The target was a SAM domain-containing protein from Metastrongylidae.

Target sequence: MKVCENFYSSTSDPCKICVPVNDLSLEQVVVLSQPMKQWTIEKVASELKKILDPVIVTKFVEQQIDGRSLGLLTTDLLMTHMGLALGPALKVVDFVQSMRKLQESQQASVGAGEARVP

Starting minibinder sequence: SMVARKREMIRKEFEKLFKMIEEIREEIRKRASGEAKEDFMESVELKRAALIIIFRKVERFSDEKFEEQEETIKMVLKEIGSEKEELLKKVLAQ

Every structure and binding outcome described here was predicted by computation, and none was measured in an experiment.

## Mutant 1: E15F

The first mutant, E15F, ranked about level with the starting design. On the binder's first helix, E15 had made no consistent contact with the target, and the phenylalanine only grazed target P118. Elsewhere, binder M75 lost its contact with target E27. The new ring apparently found too little surface to bury, and the starting design remained the incumbent.

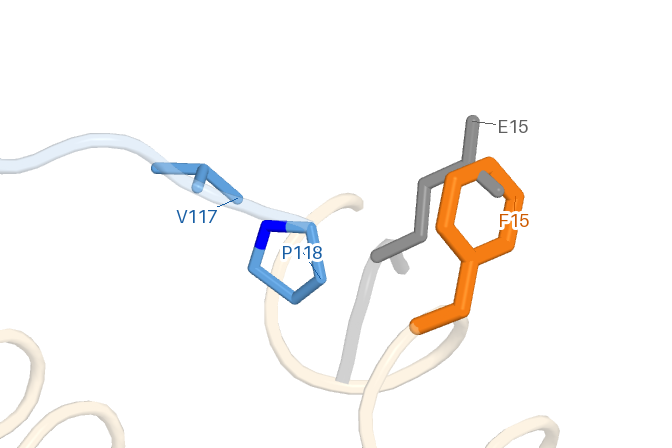
E15F near target V117 and P118, with the old side chain in gray, the new one in orange and target residues in blue. Only one of the repeated predictions is pictured each time, with dashes for its possible hydrogen bonds; the text follows the consensus of the predictions, so the two can differ.

## Mutant 2: A50F/E83L

A50F/E83L was predicted to bind far more weakly than the incumbent. Both original residues had met target S33: A50 rested against it from helix 2, and E83 hydrogen-bonded to it from helix 3. The mutant could not be placed reliably on the target and was dropped. A phenylalanine may have been too large for the alanine's space, and a leucine side chain cannot form hydrogen bonds, so either substitution could have been responsible.

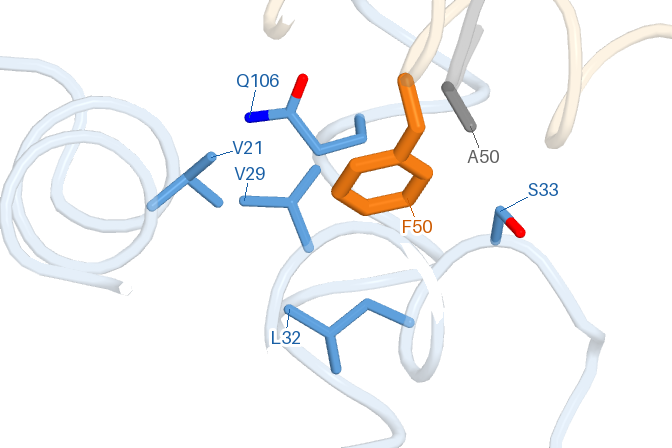
A50F with target V21, V29, L32, S33 and Q106.

## Mutant 3: R56F/K57R

Two neighboring substitutions on helix 2, R56F/K57R, underperformed in silico. Binder R56 had hydrogen-bonded to the backbone of target S109, whereas F56 lay against target M1, V3 and C4. At position 57, arginine kept lysine's bond to the target's L24 backbone, but swapped the N22 backbone for that of V21 and lost contact with L26.

Binder A50 gained contact with target V29, while binder I53 and F61 lost target V110 and L26, respectively. The new nonpolar contacts seemingly did not repay these disruptions, and neither substitution was kept.

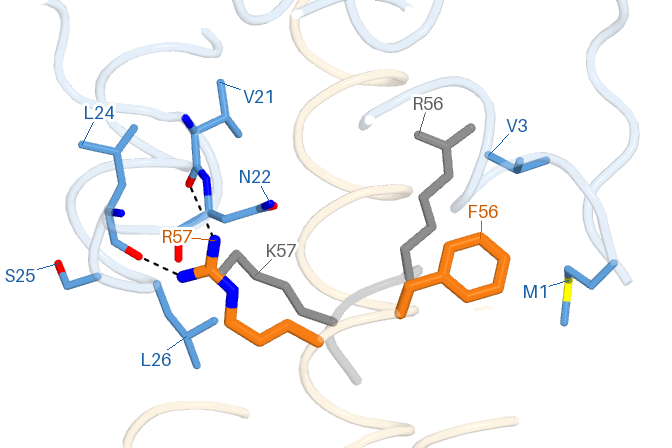
R56F/K57R with target M1, V3, V21, N22, L24, S25 and L26.

## Mutant 4: L46F/F61Y

With L46F/F61Y, the design ranked better and became the new incumbent. On helix 2, F46 met the same target residues as the leucine had (S33, P35, Q103 and Q107), and its broader ring may have covered them more fully. In the binder's loop, F61 had leaned on target L26, which Y61 only brushed.

Binder E83 gained a hydrogen bond to target Q34. Against that, binder D39 lost its salt bridge to target K37, and binder S43 and M75 eased away from target P35 and E27, respectively. These mixed changes did not reveal which substitution helped.

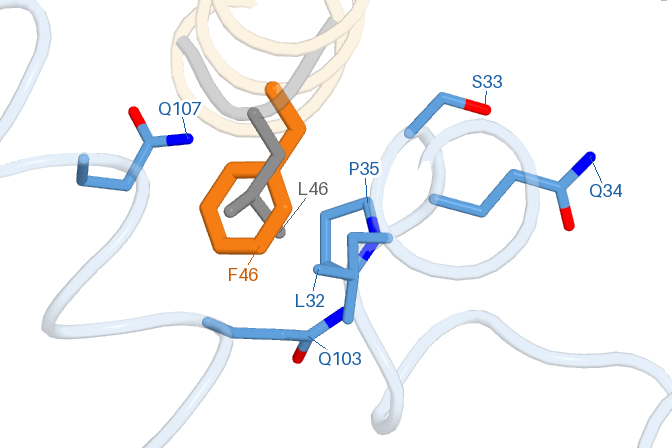
L46F beside target L32, S33, Q34, P35, Q103 and Q107.

## Mutant 5: I53T

The single substitution I53T was predicted to bind more tightly than the incumbent. From helix 2, isoleucine had touched target V21, V29, Q106 and V110. Threonine kept the V29 contact and formed a hydrogen bond with Q106. With both a methyl and a hydroxyl group, it plausibly suited a spot where a nonpolar valine lay near a polar glutamine.

Binder A49 also gained contact with target V110, and binder R56 a hydrogen bond to target S109, while binder R48 lost one to the backbone of target A115. I53T was carried forward.

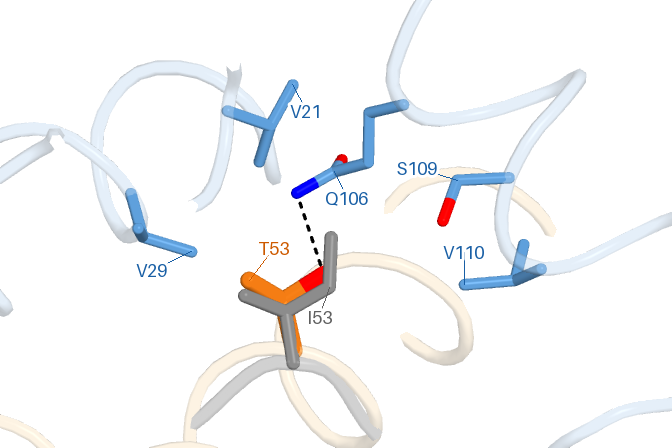
I53T among target V21, V29, Q106, S109 and V110.

## Mutant 6: S43I/K57F

S43I/K57F was expected to be a weaker binder than the incumbent. Both helix 2 positions added packing: I43 settled against target P35 and Q38, which serine had only skimmed, and F57 spread over target V21, N22, L24 and L26. However, the ring could not reproduce K57's hydrogen bonds to the backbone of target N22 and L24, and binder K47 lost its bond to the backbone of target S33. Those polar interactions were probably worth more than the added packing, and the pair was discarded.

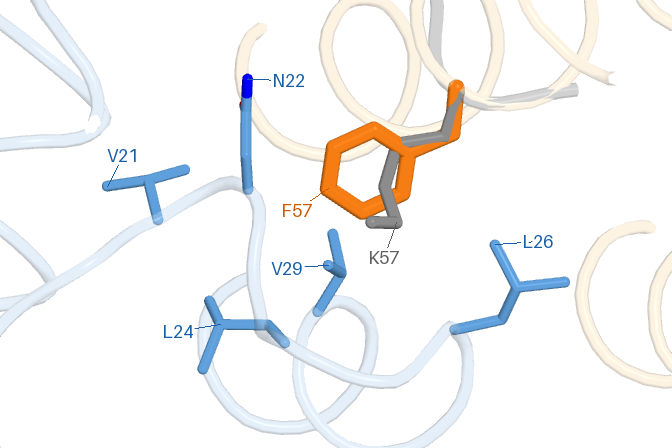
K57F with target V21, N22, L24, L26 and V29.

## Mutant 7: A50S/V76A

Next came A50S/V76A, which outperformed the incumbent in silico. Where A50 had simply rested on target S33, serine nestled against target V29 and S33 and hydrogen-bonded to both backbones, as well as to target Q106. On helix 3, V76 had contacted target L26 and V30, but the shorter alanine scarcely reached V30. Binder I73 picked up target L26, and binder I52 lost target A115.

A small hydroxyl satisfying nearby polar groups offered an appealing explanation, although A50S was never tried alone. Both substitutions joined the incumbent.

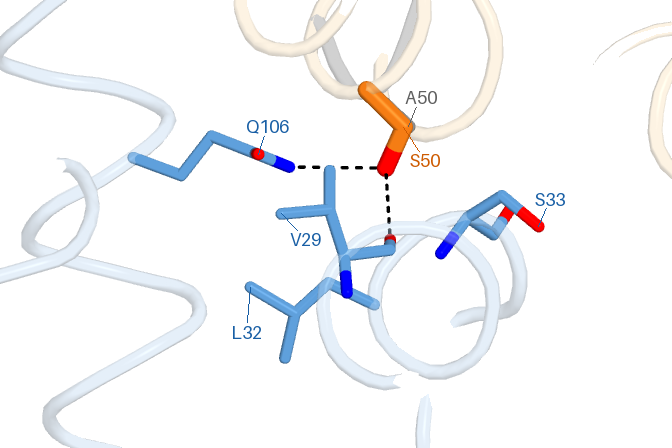
A50S next to target V29, L32, S33 and Q106.

## Mutant 8: F18Y

F18Y left the ranking essentially unchanged. On helix 1, phenylalanine had lain against V117 and P118 at the end of the target chain, and tyrosine retained only V117. Its added hydroxyl found no hydrogen-bonding partner on the target, which may be why it offered no advantage. The incumbent kept F18.

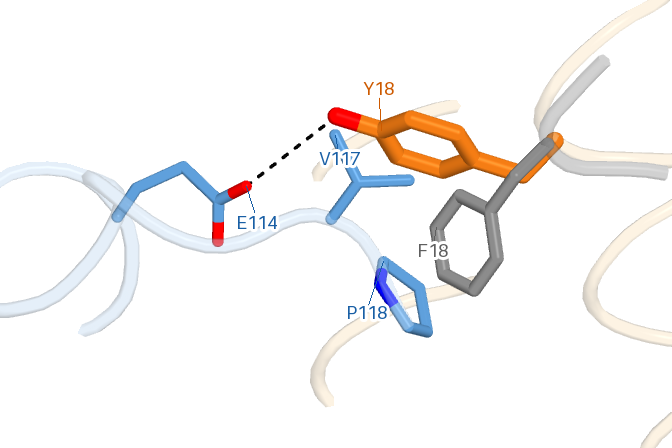
F18Y near target E114, V117 and P118.

## Mutant 9: K57W/I80V

The K57W/I80V mutant ranked far worse than the incumbent and was set aside. It yielded no dependable bound structure, so only the old contacts offered clues. Binder K57 had bonded to the backbone of target N22 and L24, a role that bulky tryptophan would probably struggle to fill. On helix 3, I80 had touched target V30, and valine has less reach. The two effects could not be separated.

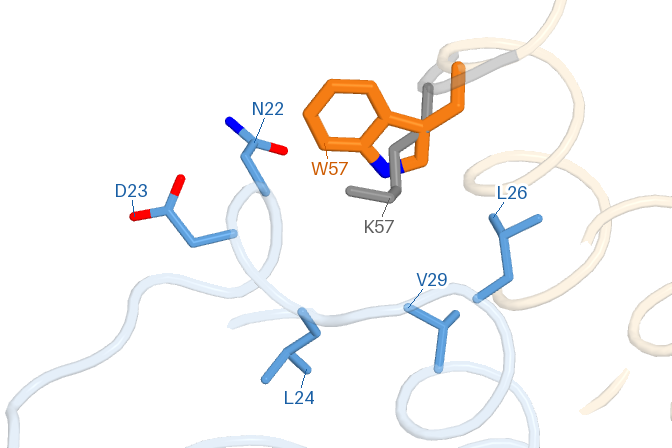
K57W laid onto the earlier design's pose, with target N22, D23, L24, L26 and V29.

## Mutant 10: E15D/E79Q

E15D/E79Q was predicted to bind about as tightly as the incumbent. By this stage binder E15 rested against target P118, and the shorter aspartate made only glancing contact. On helix 3, Q79 lay against target V30 just as E79 had, suggesting that this contact did not depend on a negative charge. Neither substitution was adopted.

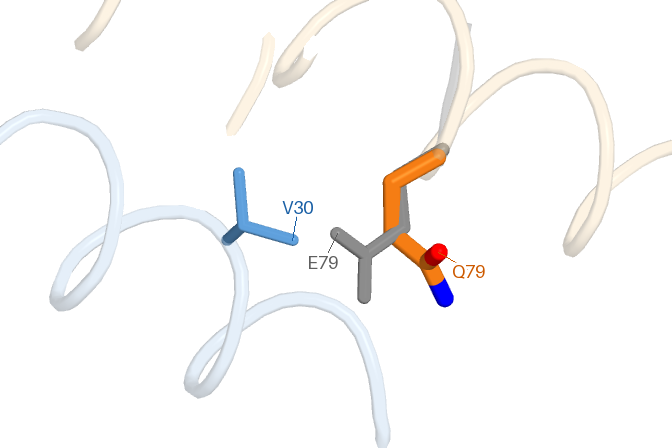
E79Q beside target V30.

## Mutant 11: A76S

On its own, A76S performed on a par with the incumbent in silico. The helix 3 alanine had been just within reach of target V30, and serine remained similarly peripheral to target L26, E27 and V30. Binder I52 gained contact with target A115, and binder T72 with target E27, without evident benefit. Unlike the serine at position 50, this one made no hydrogen bond to the target. A76 stayed.

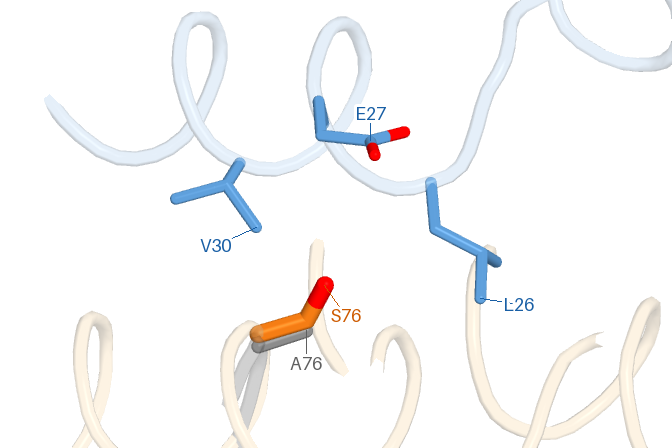
A76S with target L26, E27 and V30.

## Mutant 12: F14D/E42D

Combining F14D/E42D made no real difference to the ranking. On helix 1, F14 had hardly met target P118, whereas D14 formed a salt bridge and a backbone hydrogen bond with target R116. On helix 2, D42 preserved glutamate's salt bridge to target K37 but gave up target P35.

Binder F46 and I80 gained target Q34 and S33, respectively, while binder E15 and F18 lost their hold on the target's tail. Gains and losses may have cancelled, and the incumbent stood.

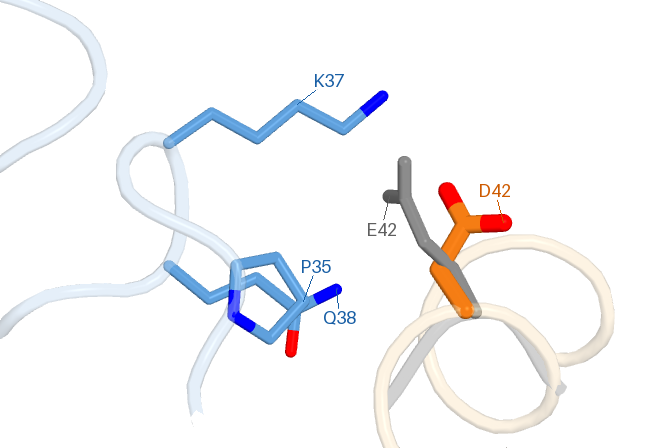
E42D with target P35, K37 and Q38.

## Mutant 13: M75R/E79I

M75R/E79I, both on helix 3, was expected to be neither a stronger nor a weaker binder. M75 had lacked a stable target contact, and arginine reached out to form a salt bridge with target E27. I79 maintained the contact with target V30. Salt bridges exposed to water often add little, which could explain the flat result. The pair was not retained.

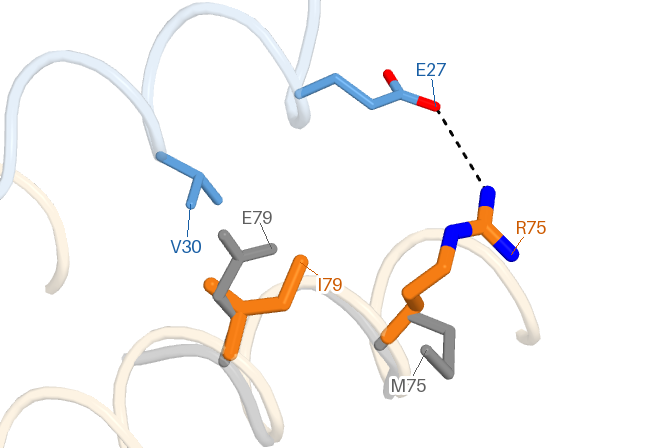
M75R/E79I with target E27 and V30.

## Mutant 14: E45M/Y61K

The E45M/Y61K mutant roughly matched the incumbent in silico. On helix 2, glutamate and methionine alike only brushed target Q107. In the loop, Y61's faint contact with target L26 disappeared with lysine. Both positions seemed too marginal for even a change of charge to matter much, and the incumbent was unchanged.

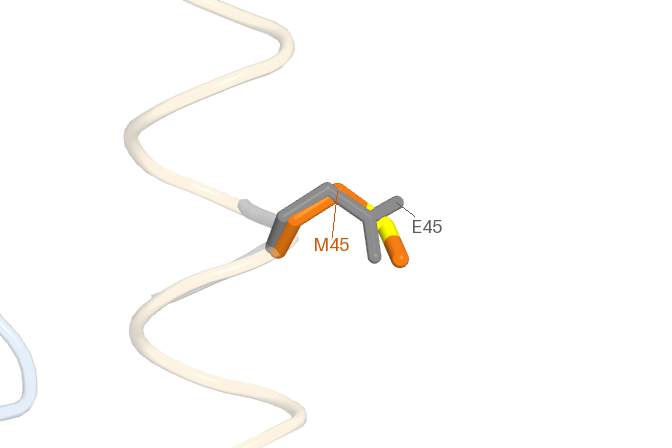
E45M, with no target residue close enough to be drawn.

## Mutant 15: K57Y/I80H

K57Y/I80H underperformed the incumbent by a wide margin in silico. No trustworthy arrangement of the complex emerged, leaving the new contacts unknown. Tyrosine removed the flexible, charged side chain that had bonded to the backbone of target N22 and L24, while histidine put a polar ring where I80 had met target V30. Either could have upset the interface, and both were rejected.

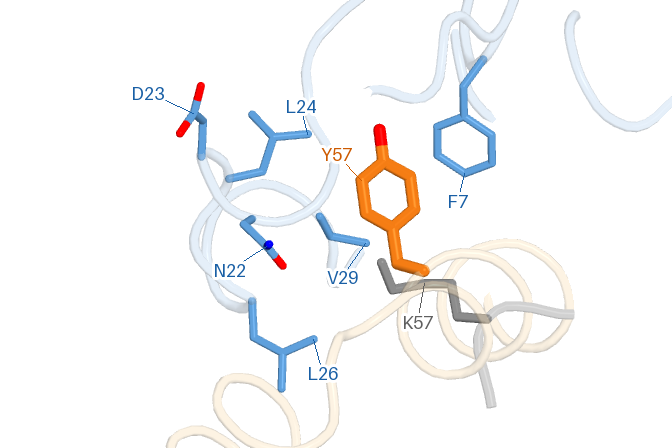
K57Y with target F7, N22, D23, L24, L26 and V29.

## Mutant 16: E15N/F46S

E15N/F46S ranked about the same as the incumbent and did not replace it. Binder N15 kept the contact with target P118. S46 still touched target S33 and P35 but no longer reached Q103 or Q107. The contacts did not explain why losing so large a ring cost so little, and the result cautioned against crediting the earlier L46F/F61Y gain to ring size alone.

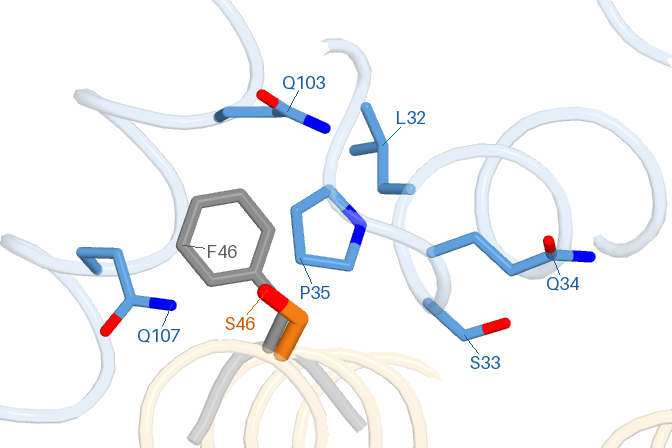
F46S beside target L32, S33, Q34, P35, Q103 and Q107.

## The resulting design

The best design overall carried L46F/A50S/I53T/F61Y/V76A. It ranked far better than the starting design, and its interface was predicted with confidence.

Final sequence: SMVARKREMIRKEFEKLFKMIEEIREEIRKRASGEAKEDFMESVEFKRASLITIFRKVERYSDEKFEEQEETIKMALKEIGSEKEELLKKVLAQ

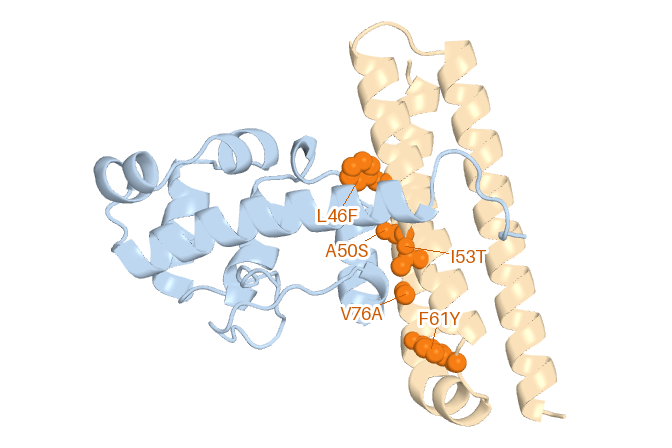
The whole final complex, with the target in pale blue, the binder in pale orange and side chains that differ from the start as orange spheres.

## What this target wants from a binder

The predictions favored an interface carried by binder helix 2, with small hydroxyl-bearing side chains at positions 50 and 53 facing target V29, S33 and Q106. Threonine at 53 had the cleanest support because it was tested alone, while serine at 50 arrived with V76A. Around them, binder K47, R56 and K57 hydrogen-bonded to the target backbone, and an acidic residue at 42 paired with target K37.

Packing completed the modelled interface. Binder I54, T72, I73 and I80 covered the nonpolar patch of target L26, V29 and V30, and nearby binder E83 bonded to target S33 and Q34. Binder F46 lay over target S33 and P35, although serine was tolerated there alongside E15N. Binder positions 14, 15, 18, 45, 61, 75 and 79 also accepted substitutions with little effect.

The predictions argued most consistently against replacing binder K57, since every mutant that did so ranked worse, though each carried a second substitution. The largest losses came from pairing an aromatic residue at 57 with a change to I80, and from pairing a bulky residue at 50 with the loss of E83. Overall, they favored preserving hydrogen bonds to the target backbone and keeping the center of the binding helix small and polar.